Biochemist: This site on the Holliday junction resolvase from Caudoviricetes mixes greasy and aromatic side chains with charged and polar ones, across helices, strands and loops. How does a nanobody cover the first kind without leaving the second short of partners? Here are the sequences.

Target: MFLICLDPSLNSYGYAIFDIRNKPKLLNYGHINNNHFETKDEGKKLIHLEMFLSTLRQNYFPHKVVKEEWVNQAGLSGYKLALVHGITNKVFAFSEVEELNNKSFKKDFTGNGSASKEDVENEVKKYSKRIWHKNKELNFLTDDASDSVGIGIHWLVQNEYLPKL

Starting nanobody: QVQLVESGGGLVQAGGSLRLSCAASGFTSRILATYWYRQAPGKEREWVAAIILRSGEARYADSVKGRFTISRDNAKNTVYLQMNSLKPEDTAVYYCNVLYDDEDEGLQWYWGQGTQVTVSA

The predicted pose of the binder on its target:
Amino acid sequence: MFLICLDPSLNSYGYAIFDIRNKPKLLNYGHINNNHFETKDEGKKLIHLEMFLSTLRQNYFPHKVVKEEWVNQAGLSGYKLALVHGITNKVFAFSEVEELNNKSFKKDFTGNGSASKEDVENEVKKYSKRIWHKNKELNFLTDDASDSVGIGIHWLVQNEYLPKL
Amino acid sequence: QVQLVESGGGLVQAGGSLRLSCAASGFTSRILATYWYRQAPGKEREWVAAIILRSGEARYADSVKGRFTISRDNAKNTVYLQMNSLKPEDTAVYYCNVLYDDEDEGLQWYWGQGTQVTVSA
């Protein structure tokens, strides 16, 4: 079984893929960048994301999905986040999906509910020897994927695939 | 080394047809999806069509539905964009973009260099 880990965002959609059939291995991670579309082109961005997510769903099967919970936020950021979560839920409508609250995830994972991306990245690096199948240091030059990998590790610890370090 | 080569562009009259190819070399069977984009002068890059190579599932922008068809030949590592009933508004540089699962680097996006399509009135 695969674990698909998602950090939904309209412009920089984070993802991580684990193989959990045996000891957990991080297969892939990164982000989908939509910054080359104009701000008002949410529909084009959503079509791009839908195809990407559909590609993941079809190529990593059977799978479970873990994603950051949608939290109702005011303003334009909240509107865009709702659109992104809507398309994500549509693509994975028939998948087993678990949602994680961002502050609870950060508090439990790093010890700080307001943890920065760097704090999450540093915590993720503690697990690199246990999860990286290429025996290669994790590279978060953009840092947009560190939360997605962190979400996956947190889920793996909660579900006893990994010890808490 | 991975390479993407678009071909099949050119000059055509309105109502005509062209078939674009996106040929991949140096890739394995790990190409997961192929997207076609286009960019007209002074305009933003626009998504045109995409295909998931495992299933053959395809999607199209509304502006090209019924006129354009994306297809695959997995044996040749090539994706095609058949463009029929071309309009002057279809004039653009067309780019292929592949989602590739690199064994060493993970999921990677690769862009081609583009092929010019010009549709005269």

Structural biologist: We can take that one variant at a time. Every structure here is computed, and each change in binding is a model's prediction rather than a measurement. Numbering runs sequentially along each chain, not by an antibody scheme.

Biochemist: What does E103S do, in the nanobody's CDR3?

Structural biologist: Predicted affinity is essentially unchanged, so the starting design remains the current lead. Glu103 hydrogen-bonds to the target's Lys134 through its backbone, while serine has no lasting contact. That bond seems to matter little here.

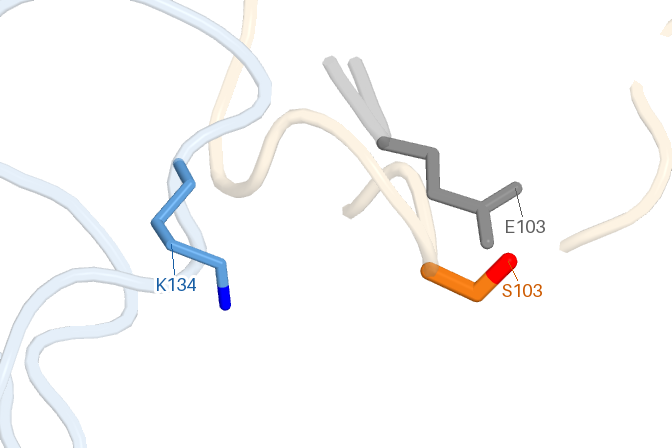
E103S beside the target's Lys134, with the old side chain gray, the new one orange and target residues blue. In every panel, a dashed line is a polar contact in that particular model; some don't hold up in repeat predictions, and the text doesn't count them.

Biochemist: And Y100W, in the same loop?

Structural biologist: Computed binding holds level, and the mutation is left behind. Neither tyrosine nor tryptophan touches the target consistently, so the larger ring presumably has nothing to cover.

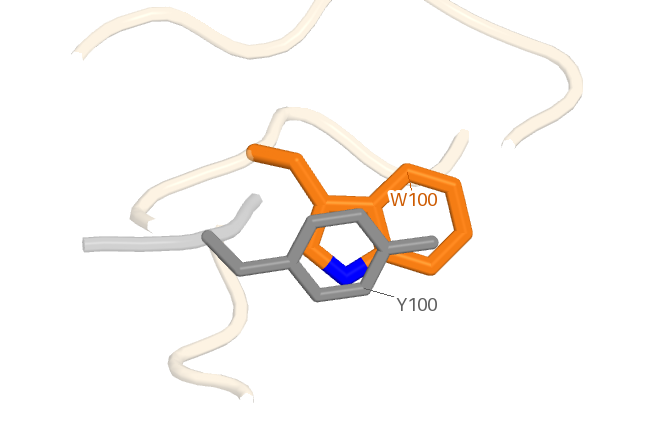
Y100W, with no target residue near enough to draw.

Biochemist: What about D101N, next door?

Structural biologist: It performs about the same in silico and isn't kept. Asp101 hydrogen-bonds to the target's Tyr60, which the neutral asparagine only grazes. Apparently neither that bond nor the charge is essential.

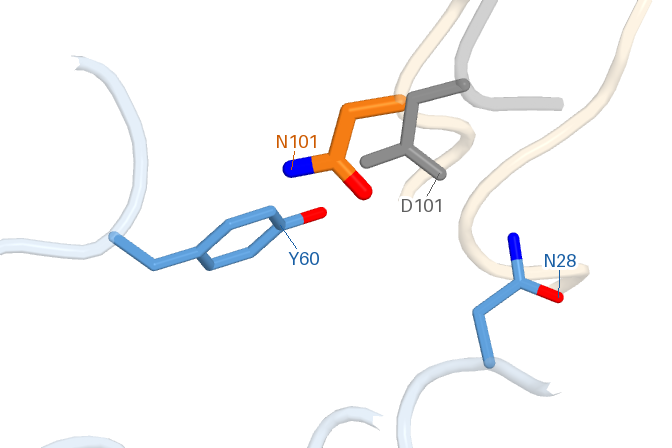
D101N with the target's Asn28 and Tyr60.

Biochemist: How does A33L fare, in CDR1?

Structural biologist: Predicted affinity increases sharply, making this the current lead. Alanine hardly reaches the target's Thr55, whereas leucine packs against Met51, Phe52 and Thr55. It probably fills a hydrophobic gap against that helix, outweighing the hydrogen bonds lost from the binder's Tyr35 and Asp101.

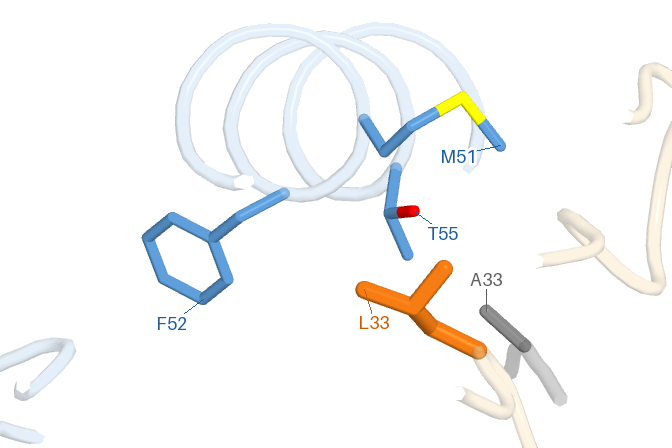
A33L with the target's Met51, Phe52 and Thr55.

Biochemist: What happens with A50W, in CDR2?

Structural biologist: Computed binding goes down, so alanine stays. It only brushes the target's Met51, while tryptophan packs on both Met51 and Ile47. The added contact doesn't explain the decline, though the bulky ring may be awkward to accommodate.

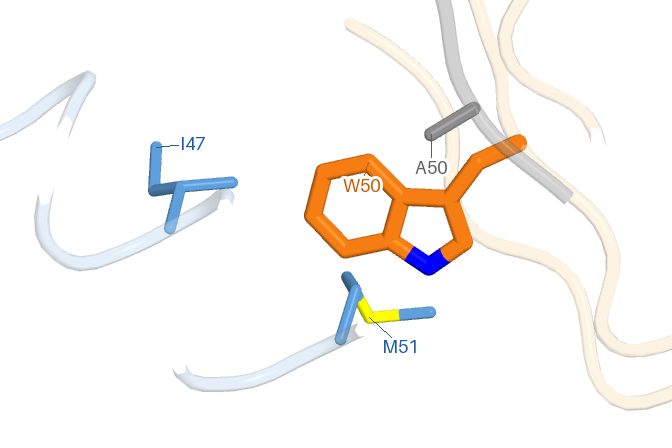
A50W with the target's Ile47 and Met51.

Biochemist: And L32F together with L33Y, in CDR1?

Structural biologist: That variant underperforms badly in silico and is dropped. In the current lead, Leu32 rests on the target's Thr55 and Asn59, and Leu33 on Met51, Phe52 and Thr55. With both aromatics, the model cannot place the nanobody reliably. Crowding is plausible, but neither mutation can be singled out.

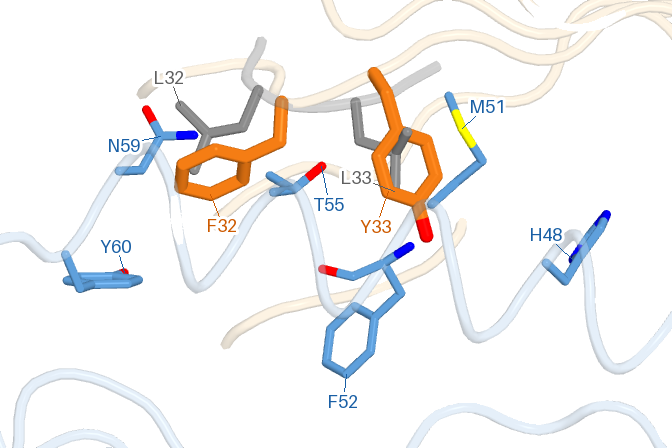
L32F and L33Y with the target's His48, Met51, Phe52, Thr55, Asn59 and Tyr60.

Biochemist: What about I52S, in CDR2?

Structural biologist: It is predicted to diminish binding greatly, so isoleucine stays. Ile52 lies against the target's Met51, Ser54 and Gln58; serine barely reaches the helix, and the binder's Leu32 and Leu33 lose some packing too. A sizeable nonpolar side chain seems necessary here.

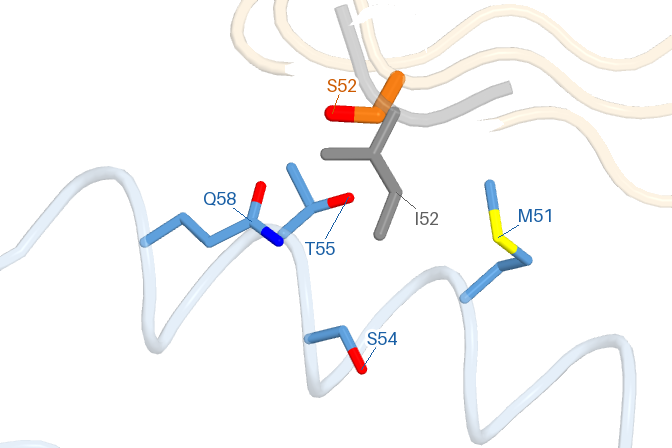
I52S with the target's Met51, Ser54, Thr55 and Gln58.

Biochemist: How about D104G, in CDR3?

Structural biologist: Computed binding goes up, and it joins Leu33 in the current lead. Asp104 has a backbone hydrogen bond to the target's Lys134, while glycine only skims Lys134 and Lys136. The gains lie elsewhere: the binder's Arg45 forms a salt bridge with Glu38, Leu107 packs on Phe52, and Trp109 on His36, although Leu32 and Leu33 each give up a contact. Glycine's backbone freedom may let the loop settle differently.

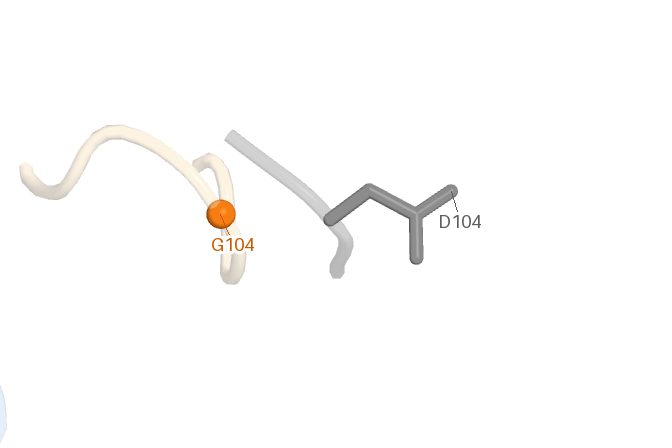
D104G, with the old binder overlaid on the new pose and no target residue close enough to draw.

Biochemist: What do Y35D in CDR1 and R59L in CDR2 do together?

Structural biologist: Predicted affinity decreases steeply, and neither is kept. Tyr35 packs on the target's Phe37 and His48, whereas aspartate offers just a hydrogen bond to His48. Leucine at 59 keeps contact with Met51 and adds Ile47, but forfeits arginine's salt bridge to Glu50. Losing the ring, the ion pair or both could be responsible.

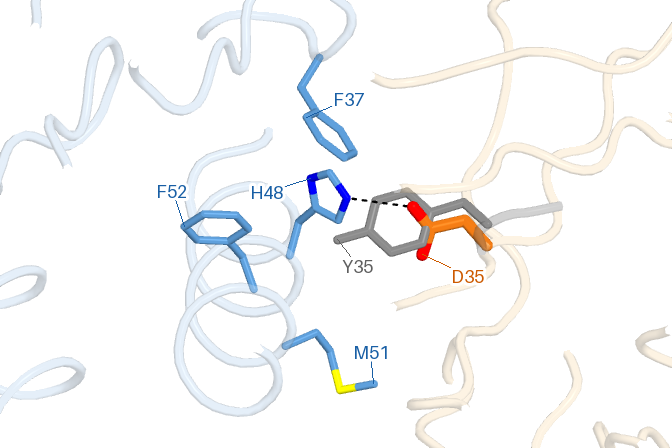
Y35D with the target's Phe37, His48, Met51 and Phe52.

Biochemist: And R54D with E57N, both in CDR2?

Structural biologist: The pair is expected to hurt considerably, so the current lead stands. Arg54 packs on the target's Gln58 and Asn59 and hydrogen-bonds to the Gln58 backbone, while Glu57 also bonds to Gln58. The shorter replacements barely touch that residue, which suggests that reach matters in at least one of these positions.

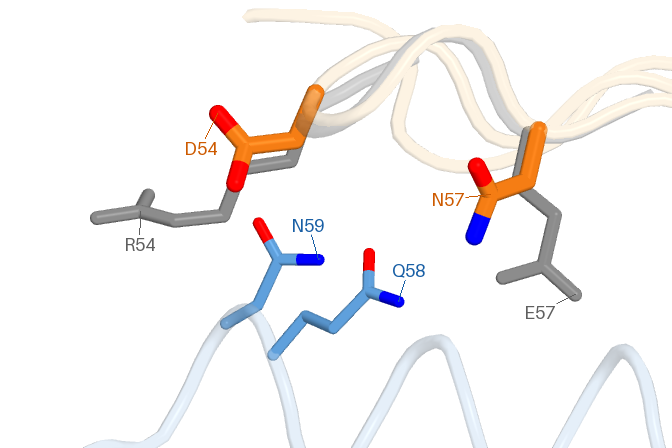
R54D and E57N with the target's Gln58 and Asn59.

Biochemist: What about R54A, paired with E105Y in CDR3?

Structural biologist: Computed binding scarcely moves, and neither is adopted. Ala54 still packs on the target's Gln58, without the hydrogen bond. Tyr105 gives up glutamate's salt bridge to Lys136 and merely grazes Asn135. Unless the effects offset each other, both interactions look dispensable, so losing arginine alone probably doesn't explain the previous result.

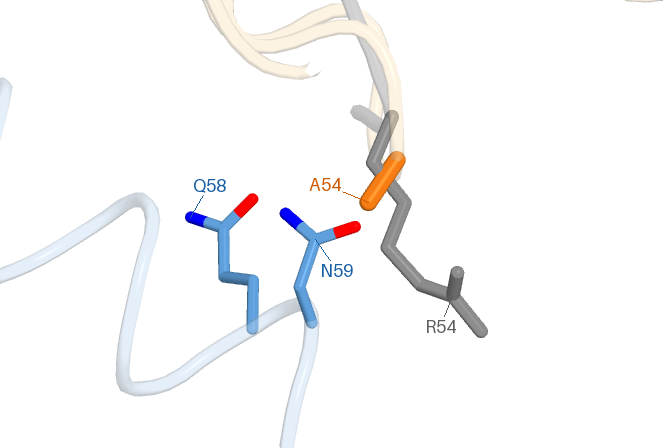
R54A with the target's Gln58 and Asn59.

Biochemist: What does L33S do?

Structural biologist: It underperforms by a wide margin in silico, so leucine stays. Leu33 now packs on the target's Met51, while serine only brushes Thr55, and the binder's Tyr35, Arg45 and Asn97 lose contacts too. A small polar group likely leaves the hydrophobic patch uncovered.

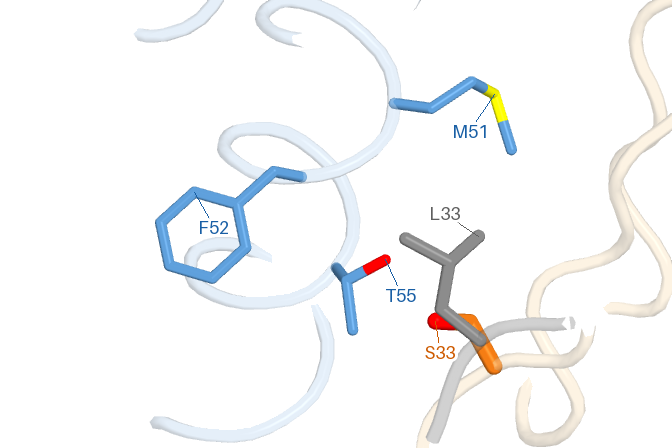
L33S with the target's Met51, Phe52 and Thr55.

Biochemist: And L107N, in CDR3?

Structural biologist: Computed binding goes down a long way, and the mutation is discarded. Leu107 packs on the target's Tyr15, Asn28 and Phe52, with a backbone hydrogen bond to Asn28. Asparagine adds hydrogen bonds to Tyr15 and Asn28 but stops packing on Asn28 and Phe52. Those bonds apparently cannot replace a nonpolar side chain among aromatic rings.

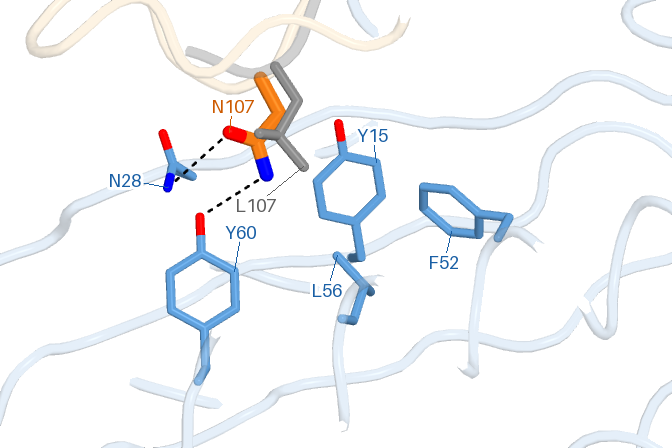
L107N with the target's Tyr15, Asn28, Phe52, Leu56 and Tyr60.

Biochemist: How about G106D with L107I?

Structural biologist: Together they are predicted to diminish binding severely, and neither carries forward. Gly106 hardly touches the target's Asn28, while aspartate forms a salt bridge with Lys134. Ile107 keeps Asn28 but trades Tyr15 and Phe52 for Leu27 and Tyr60. The loop appears to shift, and the binder's Tyr35, Arg45 and Asn97 lose contacts. Either mutation could cause that.

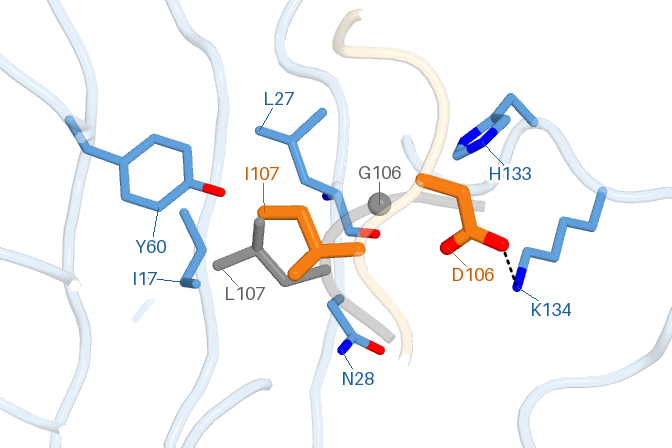
G106D and L107I, with the old binder overlaid on the new pose, near the target's Leu27, Asn28, Tyr60 and Lys134.

Biochemist: What happens with D101H?

Structural biologist: Predicted affinity decreases, so aspartate stays. Both residues only graze the target's Asn28 and Tyr60, and the contacts offer no explanation. Since asparagine was tolerated earlier, shape may matter more than charge.

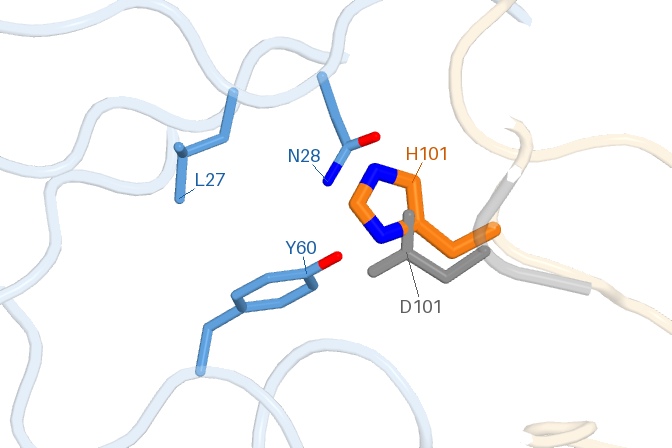
D101H with the target's Leu27, Asn28 and Tyr60.

Biochemist: And E105Y with G106T?

Structural biologist: This combination is expected to hurt and is set aside. Tyr105 packs on the target's Lys136 without glutamate's salt bridge, Thr106 merely skims Asn28 and Tyr29, and the binder's Arg45 loses its pairing with Glu38. E105Y was tolerated alongside R54A, which casts suspicion on threonine without isolating it.

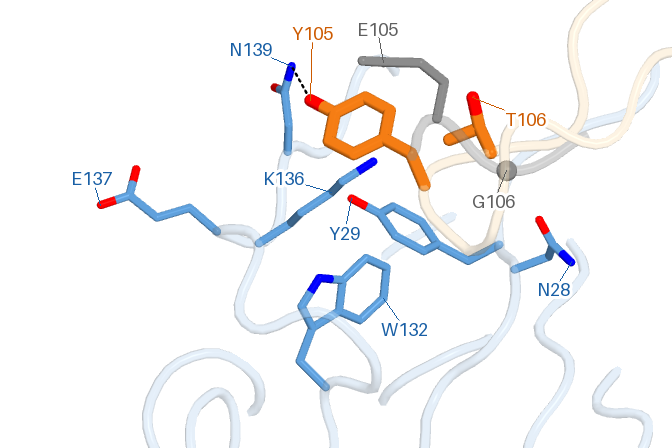
E105Y and G106T with target residues including Asn28, Tyr29, Trp132 and Lys136.

Biochemist: What about E105P with G106P?

Structural biologist: It outperforms the current lead in silico and takes its place. Pro105 gives up the salt bridge but packs on the target's Tyr29, Trp132 and Lys134, with a backbone hydrogen bond to Lys136. Pro106 rests on Asp143, where glycine had only grazed Asn28. Proline rings suit aromatic surfaces and may also stiffen the loop in a useful shape, though the credit belongs to the pair.

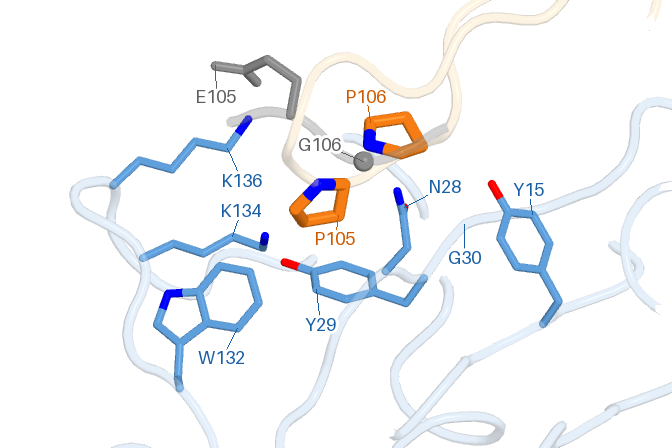
E105P and G106P with target residues including Tyr29, Trp132, Lys134 and Lys136.

Biochemist: And L33A, on that background?

Structural biologist: Computed binding goes down sharply, so leucine is retained. Alanine loses the packing on the target's Met51 and barely reaches Thr55, while the binder's Tyr35 loses contacts with His36, Phe37 and His48. Even with the altered CDR3, position 33 seems to need nonpolar bulk.

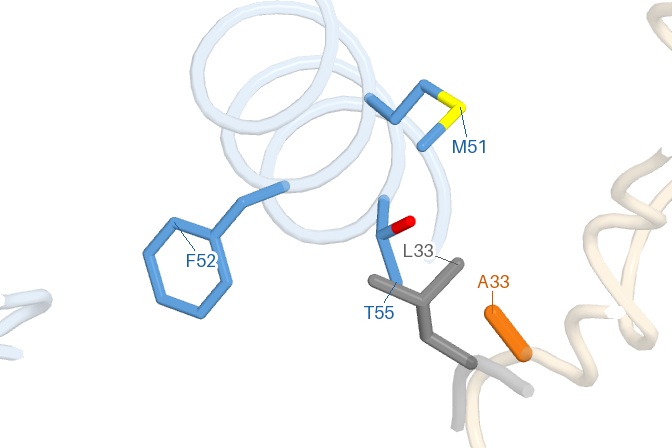
L33A with the target's Met51, Phe52 and Thr55.

Biochemist: Which design comes out best overall?

Structural biologist: The one carrying A33L, D104G, E105P and G106P. Its predicted affinity is far higher than the starting design's, and the model is confident about its interface.

Final nanobody: QVQLVESGGGLVQAGGSLRLSCAASGFTSRILLTYWYRQAPGKEREWVAAIILRSGEARYADSVKGRFTISRDNAKNTVYLQMNSLKPEDTAVYYCNVLYDDEGPPLQWYWGQGTQVTVSA

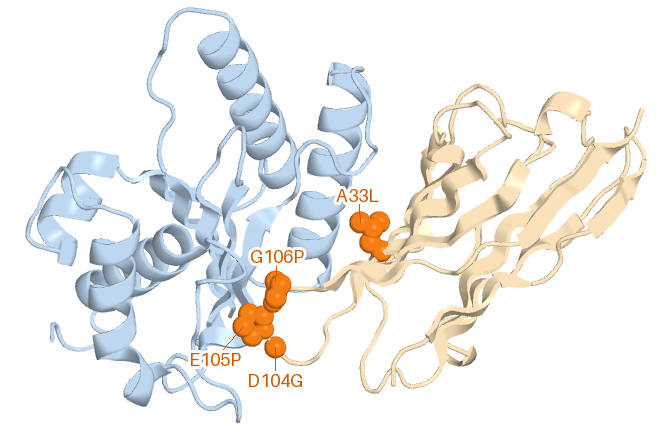
The whole final complex, with the target pale blue, the binder pale orange and side chains that differ from the start as orange spheres.

Biochemist: So what does this target want from a binder?

Structural biologist: The predictions favor nonpolar packing around the target's Met51 and Phe52. The clearest evidence is for the binder's Leu33 and Ile52 against Met51, and Leu107 against Tyr15 and Phe52. In CDR3 they also favor glycine at 104 and the proline pair at 105 and 106, with Pro105 against the target's Tyr29 and Trp132.

Around that core, the binder's Tyr35 covers the target's Phe37 and His48, Arg59 pairs with Glu50, and Glu57 hydrogen-bonds to Gln58. These look worth keeping, though each was changed only alongside another residue. Binder positions 100 and 103 seem more tolerant.

The predictions argue against small side chains at the binder's 33 and 52, a polar one at 107, tryptophan at 50, histidine at 101, and aromatics at 32 and 33 together. A new hydrogen bond or salt bridge is not expected to help if it costs well-fitted hydrophobic packing.